# Reshaping a minibinder against an addiction module antitoxin

Our target is an addiction module antitoxin from the Terrabacteria group, or possibly one domain of it: MSKISIEVSPETAAAYQSASSEEKERVRILIDLLMRRPSEDDSDFLGKLMDEISDRAEARGLTPEILESLLNEP

Our starting design is an 88-residue helical minibinder: SNRLARMLKRIIRKGRKFALLMVGAKDKDLFEDFKFVKLPLNILIDKLLEEIDEEDDDEDEKKEAKKEGKKVKKLFDKVEDKIEKLLQ

Computed backbone of the complex, before any changes:
């Protein structure tokens, strides 16, 4: 693992320092996606994140089939 | 090439399900989650399409990949617009 240094505003630095380890990992993934070729690690992280959020929505009784019809409503 | 195509198909499938579920949430926090995920997801899709275009010799497969990538990104935009209207 390597480190890089970038200049950021004091507000951005404070936000990063106080961020959870999950939020910091999201930032690292975004940097990786912008700077290099796609990796399975980045794909796996985004896939798991989407699955977790989707699971919360499904627990509320939402289903993709019903919601597709909602997209087509005026 | 097959590995990249599998990665693209998998992430598109998950992205479609994710986007559709966010439409019905009517929840400010879930909308923020959607927007947060949409950016890196679009970047990943674009990077995968670039690598498929560079490494794959099958012109039909490349065209299909681009078509599916554009289709899901249009879905993401449609979902974002719909949720914004629902939260007004």
């Amino acid at each position: 693992m390597s480190k890089i240094s970038i200049e950021v505003s004091p507000e951005t630095a404070a936000a990063y320092q106080s961020a959870s380890s999950e939020e910091k990992e999201r930032v690292r993934i975004l940097i990786d996606l912008l700077m290099r070729r796609p990796s399975e690690d980045d794909s796996d992280f985004l896939g798991k994140l989407m699955d977790e959020i989707s699971d919360r929505a499904e627990a509320r009784g939402l289903t993709p089939e019903i919601l597709e019809s909602l997209l087509n409503e005026p | 090439s097959n590995r990249l195509a599998r990665m693209l198909k998998r992430i598109i499938r998950k992205g479609r399900k994710f986007a559709l579920l966010m439409v019905g949430a009517k929840d400010k926090d879930l909308f923020e989650d959607f927007k947060f995920v949409k950016l890196p997801l679009n970047i990943l899709i674009d990077k995968l399409l670039e690598e498929i275009d560079e490494e794959d010799d099958d012109e039909d497969e490349k065209k299909e990949a681009k078509k599916e990538g554009k289709k899901v990104k249009k879905l993401f935009d449609k979902v974002e617009d719909k949720i914004e209207k629902l939260l007004q």

The site follows the target's helices from E22 to L71 and the loops beside them. It offers hydrophobic side chains such as L30, L33, L46, M50 and I53, with charged residues around them. Every structure and binding change we discuss is computed, not measured.

Mutations always belong to the binder. Each round starts from the best design so far, which we call the parent.

## Round 1: M22->Y and F36->E

The complex bearing M22->Y and F36->E is likely about as tight as the parent's. In helix 1, Y22 keeps methionine's contact with target I53, hydrogen-bonds to its backbone and reaches A57. In helix 2, E36 lies against target R26, as phenylalanine does. Elsewhere, the binder's R10 and K17 lose salt bridges, perhaps offsetting the gains. We keep the parent.

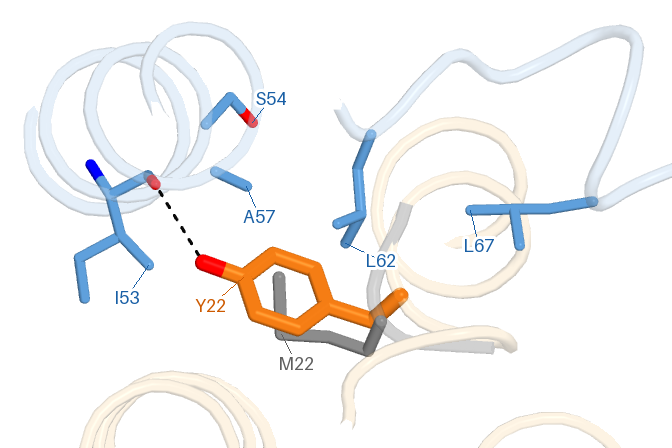
M22->Y near target I53 and A57, with the old side chain gray, the new one orange and the target's residues blue. Dashes in these pictures mark polar contacts in a single prediction; the text follows the consensus of the predictions, so the two can differ.

## Round 2: L20->D and L21->I

Following L20->D and L21->I, the complex is predicted to be more stable. L20 rests against target P64, E68 and L71; D20 stays by P64 and forms a backbone-to-backbone hydrogen bond with E65. I21 retains target S54, E58 and P64 but releases L62 and T63. The end of helix 1 may sit better against this target loop, though we cannot credit either mutation alone. Both carry forward.

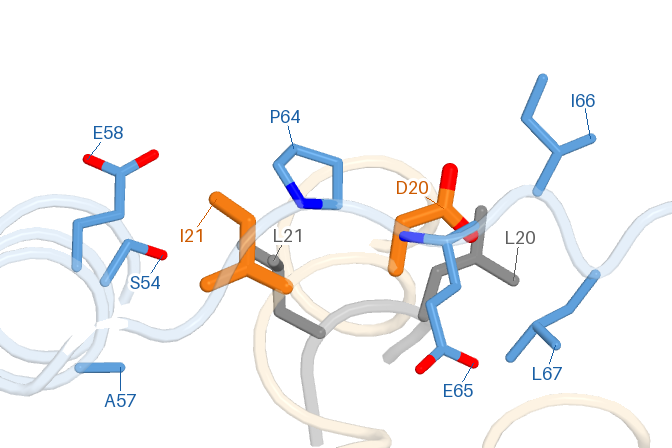
L21->I and L20->D beside target S54, E58, P64 and E65.

## Round 3: F36->M and E51->D

Predicted binding holds with F36->M and E51->D. M36 keeps target R26 but gives up the ring's contacts with L30 and L49. Farther along helix 2, the shorter D51 preserves the salt bridge to target R37 while losing P38. These lost contacts apparently matter little, and the parent stays.

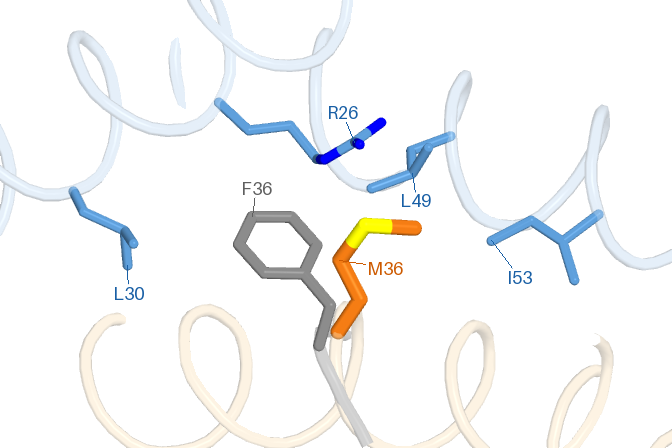
F36->M among target R26, L30 and L49.

## Round 4: D33->E and K47->R

Together, D33->E and K47->R are likely neutral for binding. In helix 2, D33 bridges to target R26 and R56; E33 keeps R56 but drops R26 and approaches the like-charged E22. R47 trades lysine's hydrogen bond to the target backbone at L34 for bonds at L33 and R36. Both mutations conserve charge, which may explain the tolerance. Neither is kept.

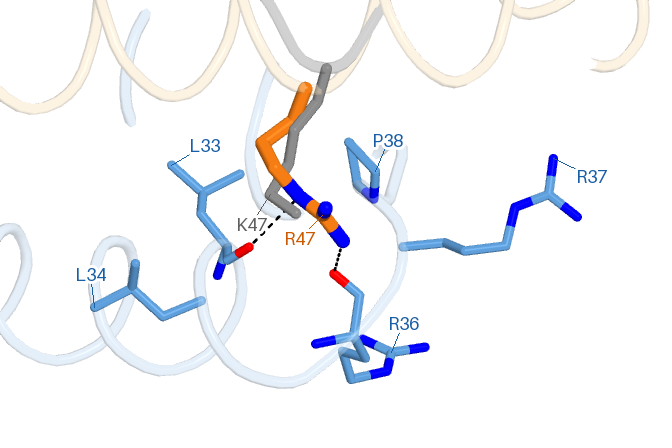
K47->R beside target L33, L34, R36 and P38.

## Round 5: M7->I and P40->L

The complex bearing M7->I and P40->L is likely far tighter than the parent's. Early in helix 1, I7 keeps target E40 and lets go of S39. In helix 2, P40 touches target L30 and L46, whereas L40 also reaches I29 and L33.

Why might that help? Leucine fills more of this hydrophobic patch, and it restores the backbone amide hydrogen that proline lacks, which suits a helix. That makes L40 the more plausible contributor, although the mutations arrive together. This design becomes the parent.

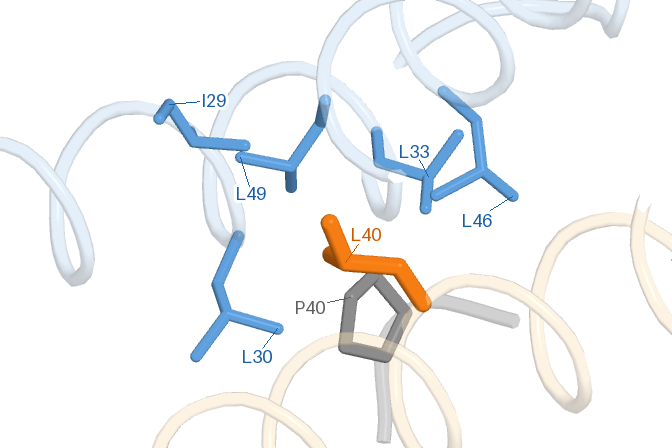
P40->L among target I29, L30, L33 and L46.

## Round 6: L30->Y and D33->A

Following L30->Y and D33->A, the modelled complex is less stable. Y30, in helix 2, retains leucine's contacts with target A57 and R60 and adds a hydrogen bond to the R56 backbone. A33 still touches target I53 but cannot form salt bridges with R26 and R56. The binder's D29 also loses its bridge to target R60. Lost charge pairing seems to outweigh the new bond, so we discard both.

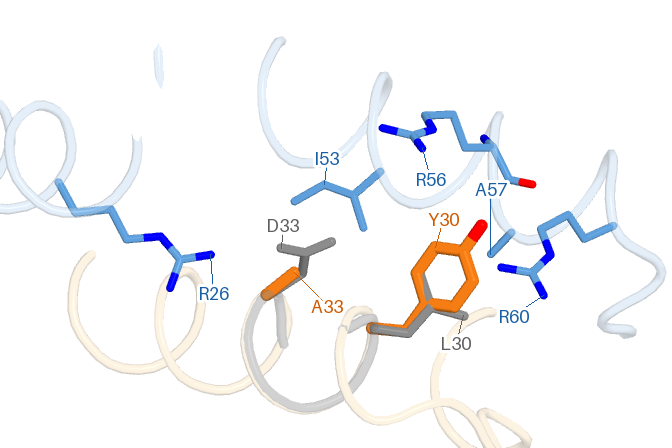
L30->Y and D33->A near target R26, I53, R56 and R60.

## Round 7: L40->G and I43->L

Predicted binding worsens sharply with L40->G and I43->L. Without a side chain, G40 only grazes the hydrophobic patch that leucine fills, and glycine also tends to destabilize helices. One turn along, L43 keeps target L34 but loses L33. Both mutations withdraw contact from target L33, suggesting that covering this patch matters. The parent stays.

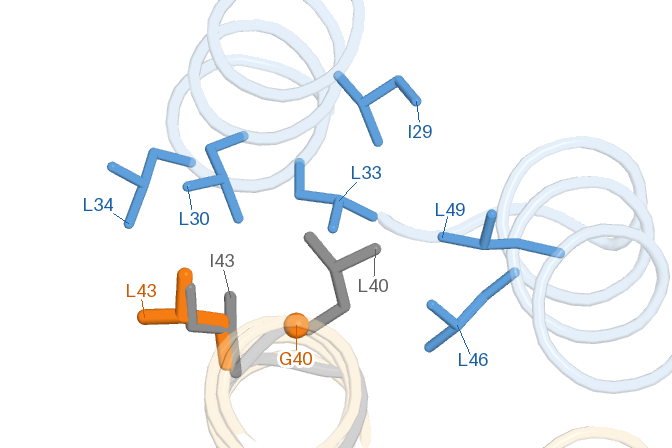
L40->G and I43->L facing target I29, L30, L33, L34 and L46.

## Round 8: I21->E and G24->E

The combination of I21->E and G24->E is likely neutral for binding. E21 exchanges isoleucine's contacts with target S54, E58 and P64 for a hydrogen bond to S54. G24 hardly meets target L62, while E24 brings negative charge near E65. We might expect a penalty, but this end of helix 1 appears forgiving. Neither mutation is kept.

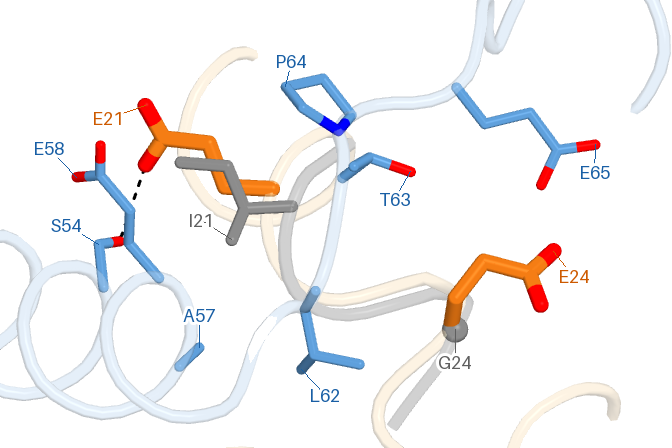
I21->E and G24->E near target S54, E58, P64 and E65.

## Round 9: F18->T and D20->E

With F18->T and D20->E, the complex is likely no tighter or looser than the parent's. T18 still meets target M50 and I53, so an aromatic ring seems dispensable here. E20 preserves the backbone bond to target E65 and adds contact with P64 and L67. We stay with the parent.

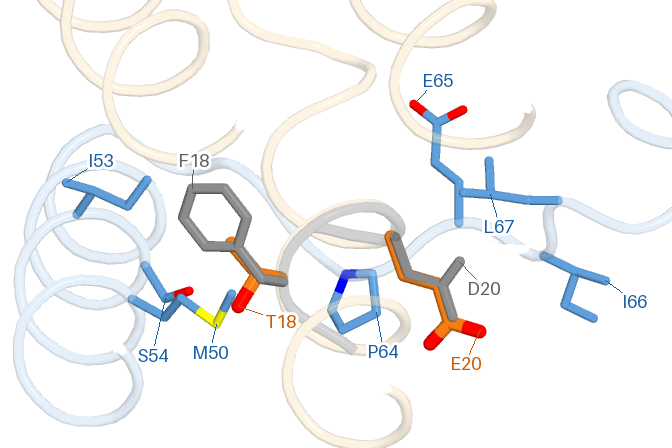
D20->E and F18->T beside target M50, I53, P64, E65 and L67.

## Round 10: D20->K and E51->L

Following D20->K and E51->L, the complex is predicted to be about equally stable. Despite the charge reversal, K20 keeps the bond to target E65, which runs between backbones, and touches P64 and L67. L51 remains against target P38 but forfeits the R37 salt bridge, apparently at little cost. The parent is unchanged.

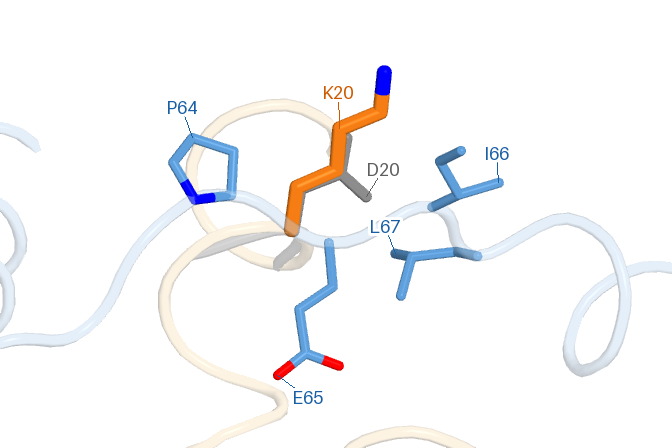
D20->K beside target P64, E65 and L67.

## Round 11: K14->H and L44->K

Binding is expected to worsen with K14->H and L44->K. In helix 1, histidine replaces the salt bridge to target D51 with hydrogen bonds to D51 and the G47 backbone. In helix 2, L44 lies against target D42 and S43, while K44 shifts to L33. A charge beside that hydrophobic residue could be costly, and the binder's I7, R10 and I11 lose contacts too. We drop both.

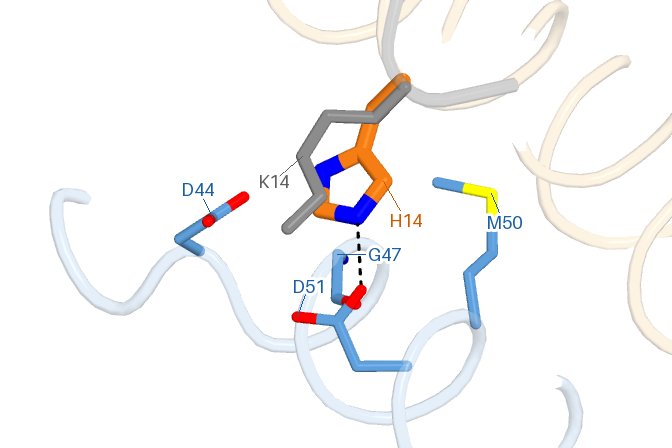
K14->H near target G47, M50 and D51.

## Round 12: L44->A and L75->V

Together, L44->A and L75->V are likely detrimental to binding. A44 loses target D42 and S43 and only brushes L33 and L46. In helix 3, V75 keeps leucine's contact with target L71. The binder's I11 also loses target L46 and M50. Missing bulk at position 44 is the more obvious suspect, and the parent stays.

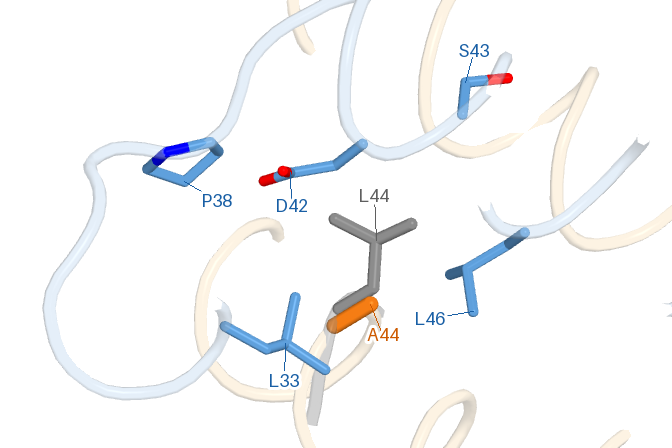
L44->A among target L33, D42, S43 and L46.

## Round 13: D33->W and L48->Y

The complex bearing D33->W and L48->Y is likely far looser than the parent's. W33 spreads across target E22, R26, L49 and I53 but loses the arginine salt bridges. Y48, in helix 2, keeps target P38 and hydrogen-bonds to the S39 backbone. The added contact evidently fails to compensate; the missing charge, awkward bulk or both could be responsible. Neither mutation is kept.

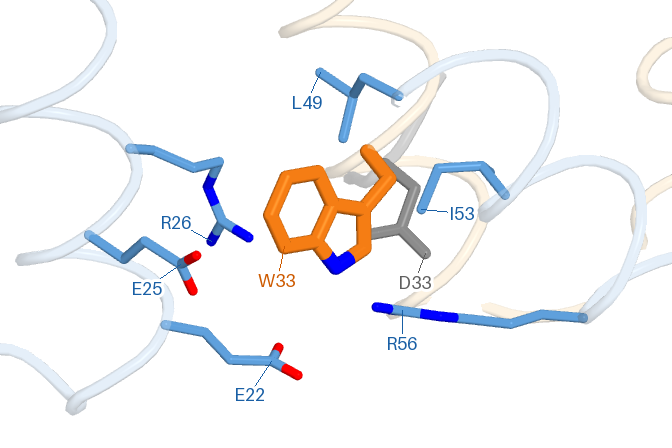
D33->W among target E22, R26, I53 and R56.

## Round 14: L30->W and D33->K

Following L30->W and D33->K, the computed complex is less stable. W30 extends leucine's contacts to target I53 and R56. K33 touches I53 but puts a positive charge where aspartate pairs with target R26 and R56. The binder's D27 and D29 also lose their bridges to target R60. Again, extra surface seems a poor exchange for charge pairing, and we keep the parent.

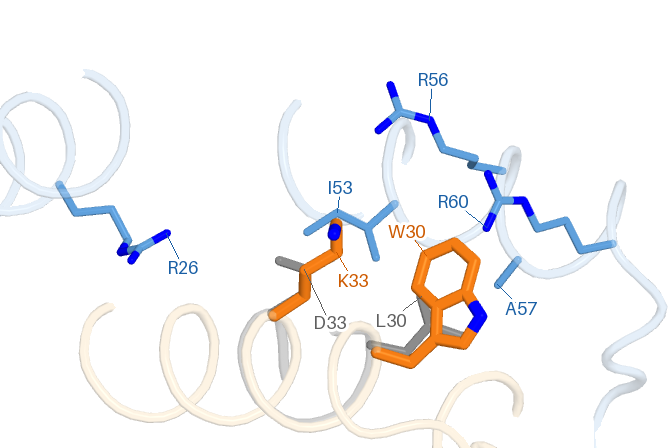
L30->W and D33->K near target R26, I53, R56 and R60.

## Round 15: D20->S and L30->S

Modelled binding holds with D20->S and L30->S. S20 retains the backbone bond to target E65 and touches L67. S30 replaces leucine's contacts with target A57 and R60 by a hydrogen bond to R60. The D29 bridge disappears here too, so its loss alone is unlikely to explain rounds 6 and 14. Those point instead to losing D33 or adding a ring at position 30. The parent stays.

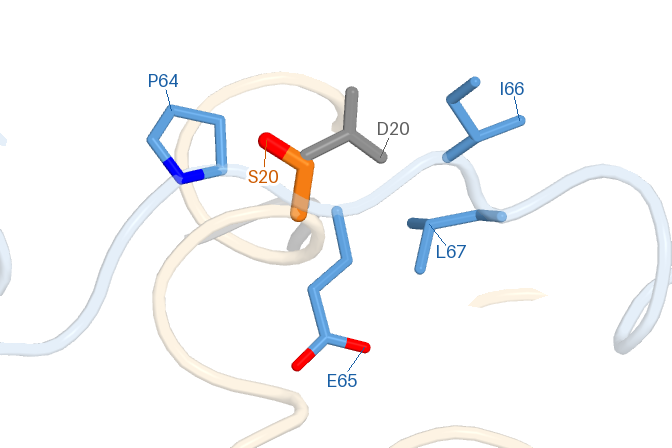
D20->S beside target E65 and L67.

## Round 16: G15->A and L44->V

The pairing of G15->A and L44->V is likely detrimental to binding. In helix 1, A15 skims target M50, just as glycine does. V44 leaves target D42 and S43 for L33 and L46. Lysine, alanine and valine all give up those same contacts in designs that fare worse, suggesting that leucine's shape fits best, although each comes with another mutation. We discard the pair.

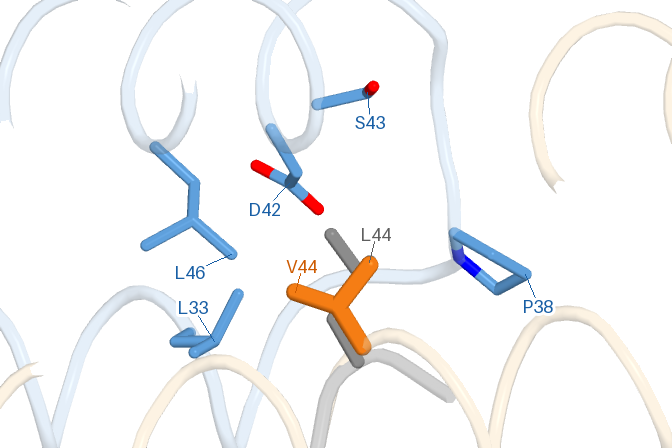
L44->V among target L33, D42, S43 and L46.

## Round 17: F18->Y and L41->I

With F18->Y and L41->I, the complex is likely about as tight as the parent's. Y18 meets target M50 and I53 as phenylalanine does, and its hydroxyl finds no target partner. In helix 2, I41 preserves leucine's contact with target L46. These conservative mutations change little, and neither carries forward.

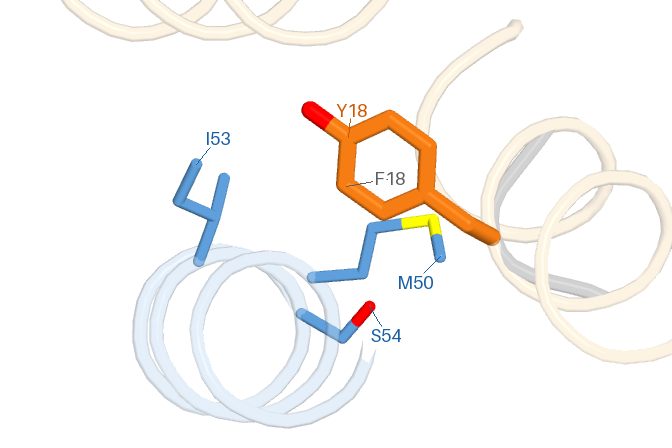
F18->Y against target M50 and I53.

## Round 18: A25->M and L48->D

Following A25->M and L48->D, the complex is predicted to be much less stable. In the loop after helix 1, M25 settles against target L62, which alanine scarcely reaches. Nearby, however, the binder's D20 loses its backbone bond to target E65, and I21 loses P64. D48 nearly abandons target P38, whose nonpolar ring suits leucine better than a carboxylate. Either disruption could account for the result, so both mutations go.

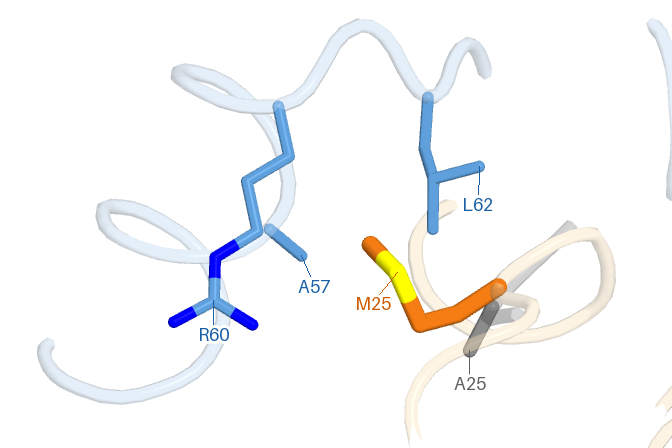
A25->M near target R60 and L62.

## Round 19: R10->N and L75->M

Predicted binding holds with R10->N and L75->M. In helix 1, N10 gives up arginine's salt bridges to target E40 and D44 and finds no lasting partner. The binder's K14 loses its bridge to target D51 as well. M75 keeps target L71 and adds L67. Either these bridges contribute little or the added hydrophobic contact compensates. The parent stays.

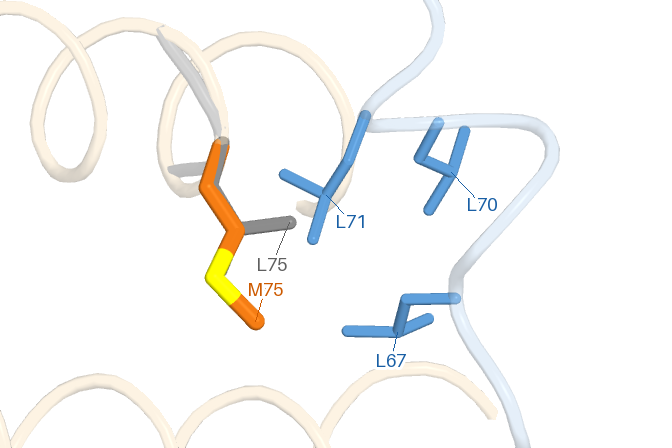
L75->M beside target L67 and L71.

## The resulting design

The best design comes from round 5 and carries M7->I, L20->D, L21->I and P40->L. It is predicted to bind far better than the start, with a confidently modelled interface.

Here is its sequence: SNRLARILKRIIRKGRKFADIMVGAKDKDLFEDFKFVKLLLNILIDKLLEEIDEEDDDEDEKKEAKKEGKKVKKLFDKVEDKIEKLLQ

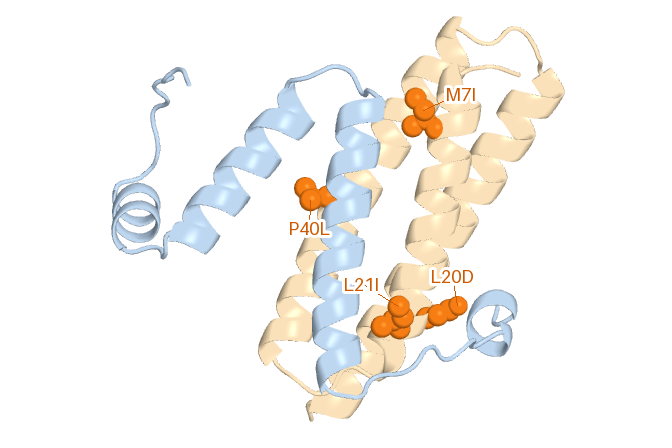
The whole final complex, with the target pale blue, the binder pale orange and side chains that differ from the start as orange spheres.

## What this target wants

Because our mutations come in pairs, each preference is an inference. Above all, the predictions favor a well-filled hydrophobic face on binder helix 2. Leucine at position 40 covers target I29, L30, L33 and L46, with the binder's I43 alongside. They also favor leucine at 44, against target D42 and S43, and at 48, against P38.

At binder position 33, they favor an acidic side chain facing target R26 and R56: glutamate is tolerated, while designs with alanine, tryptophan or lysine fare worse. At position 20, the backbone bond to target E65 persists with aspartate, glutamate, lysine or serine, so the side chain seems fairly free. Binder positions 18, 21, 36 and 51 also accept varied chemistry.

The predictions argue against proline or glycine at binder position 40, small or charged residues at 44, tyrosine or aspartate at 48, and losing the acid at 33. Large rings at 30 and methionine at 25 also deserve caution, since both add contacts in designs predicted to bind less well.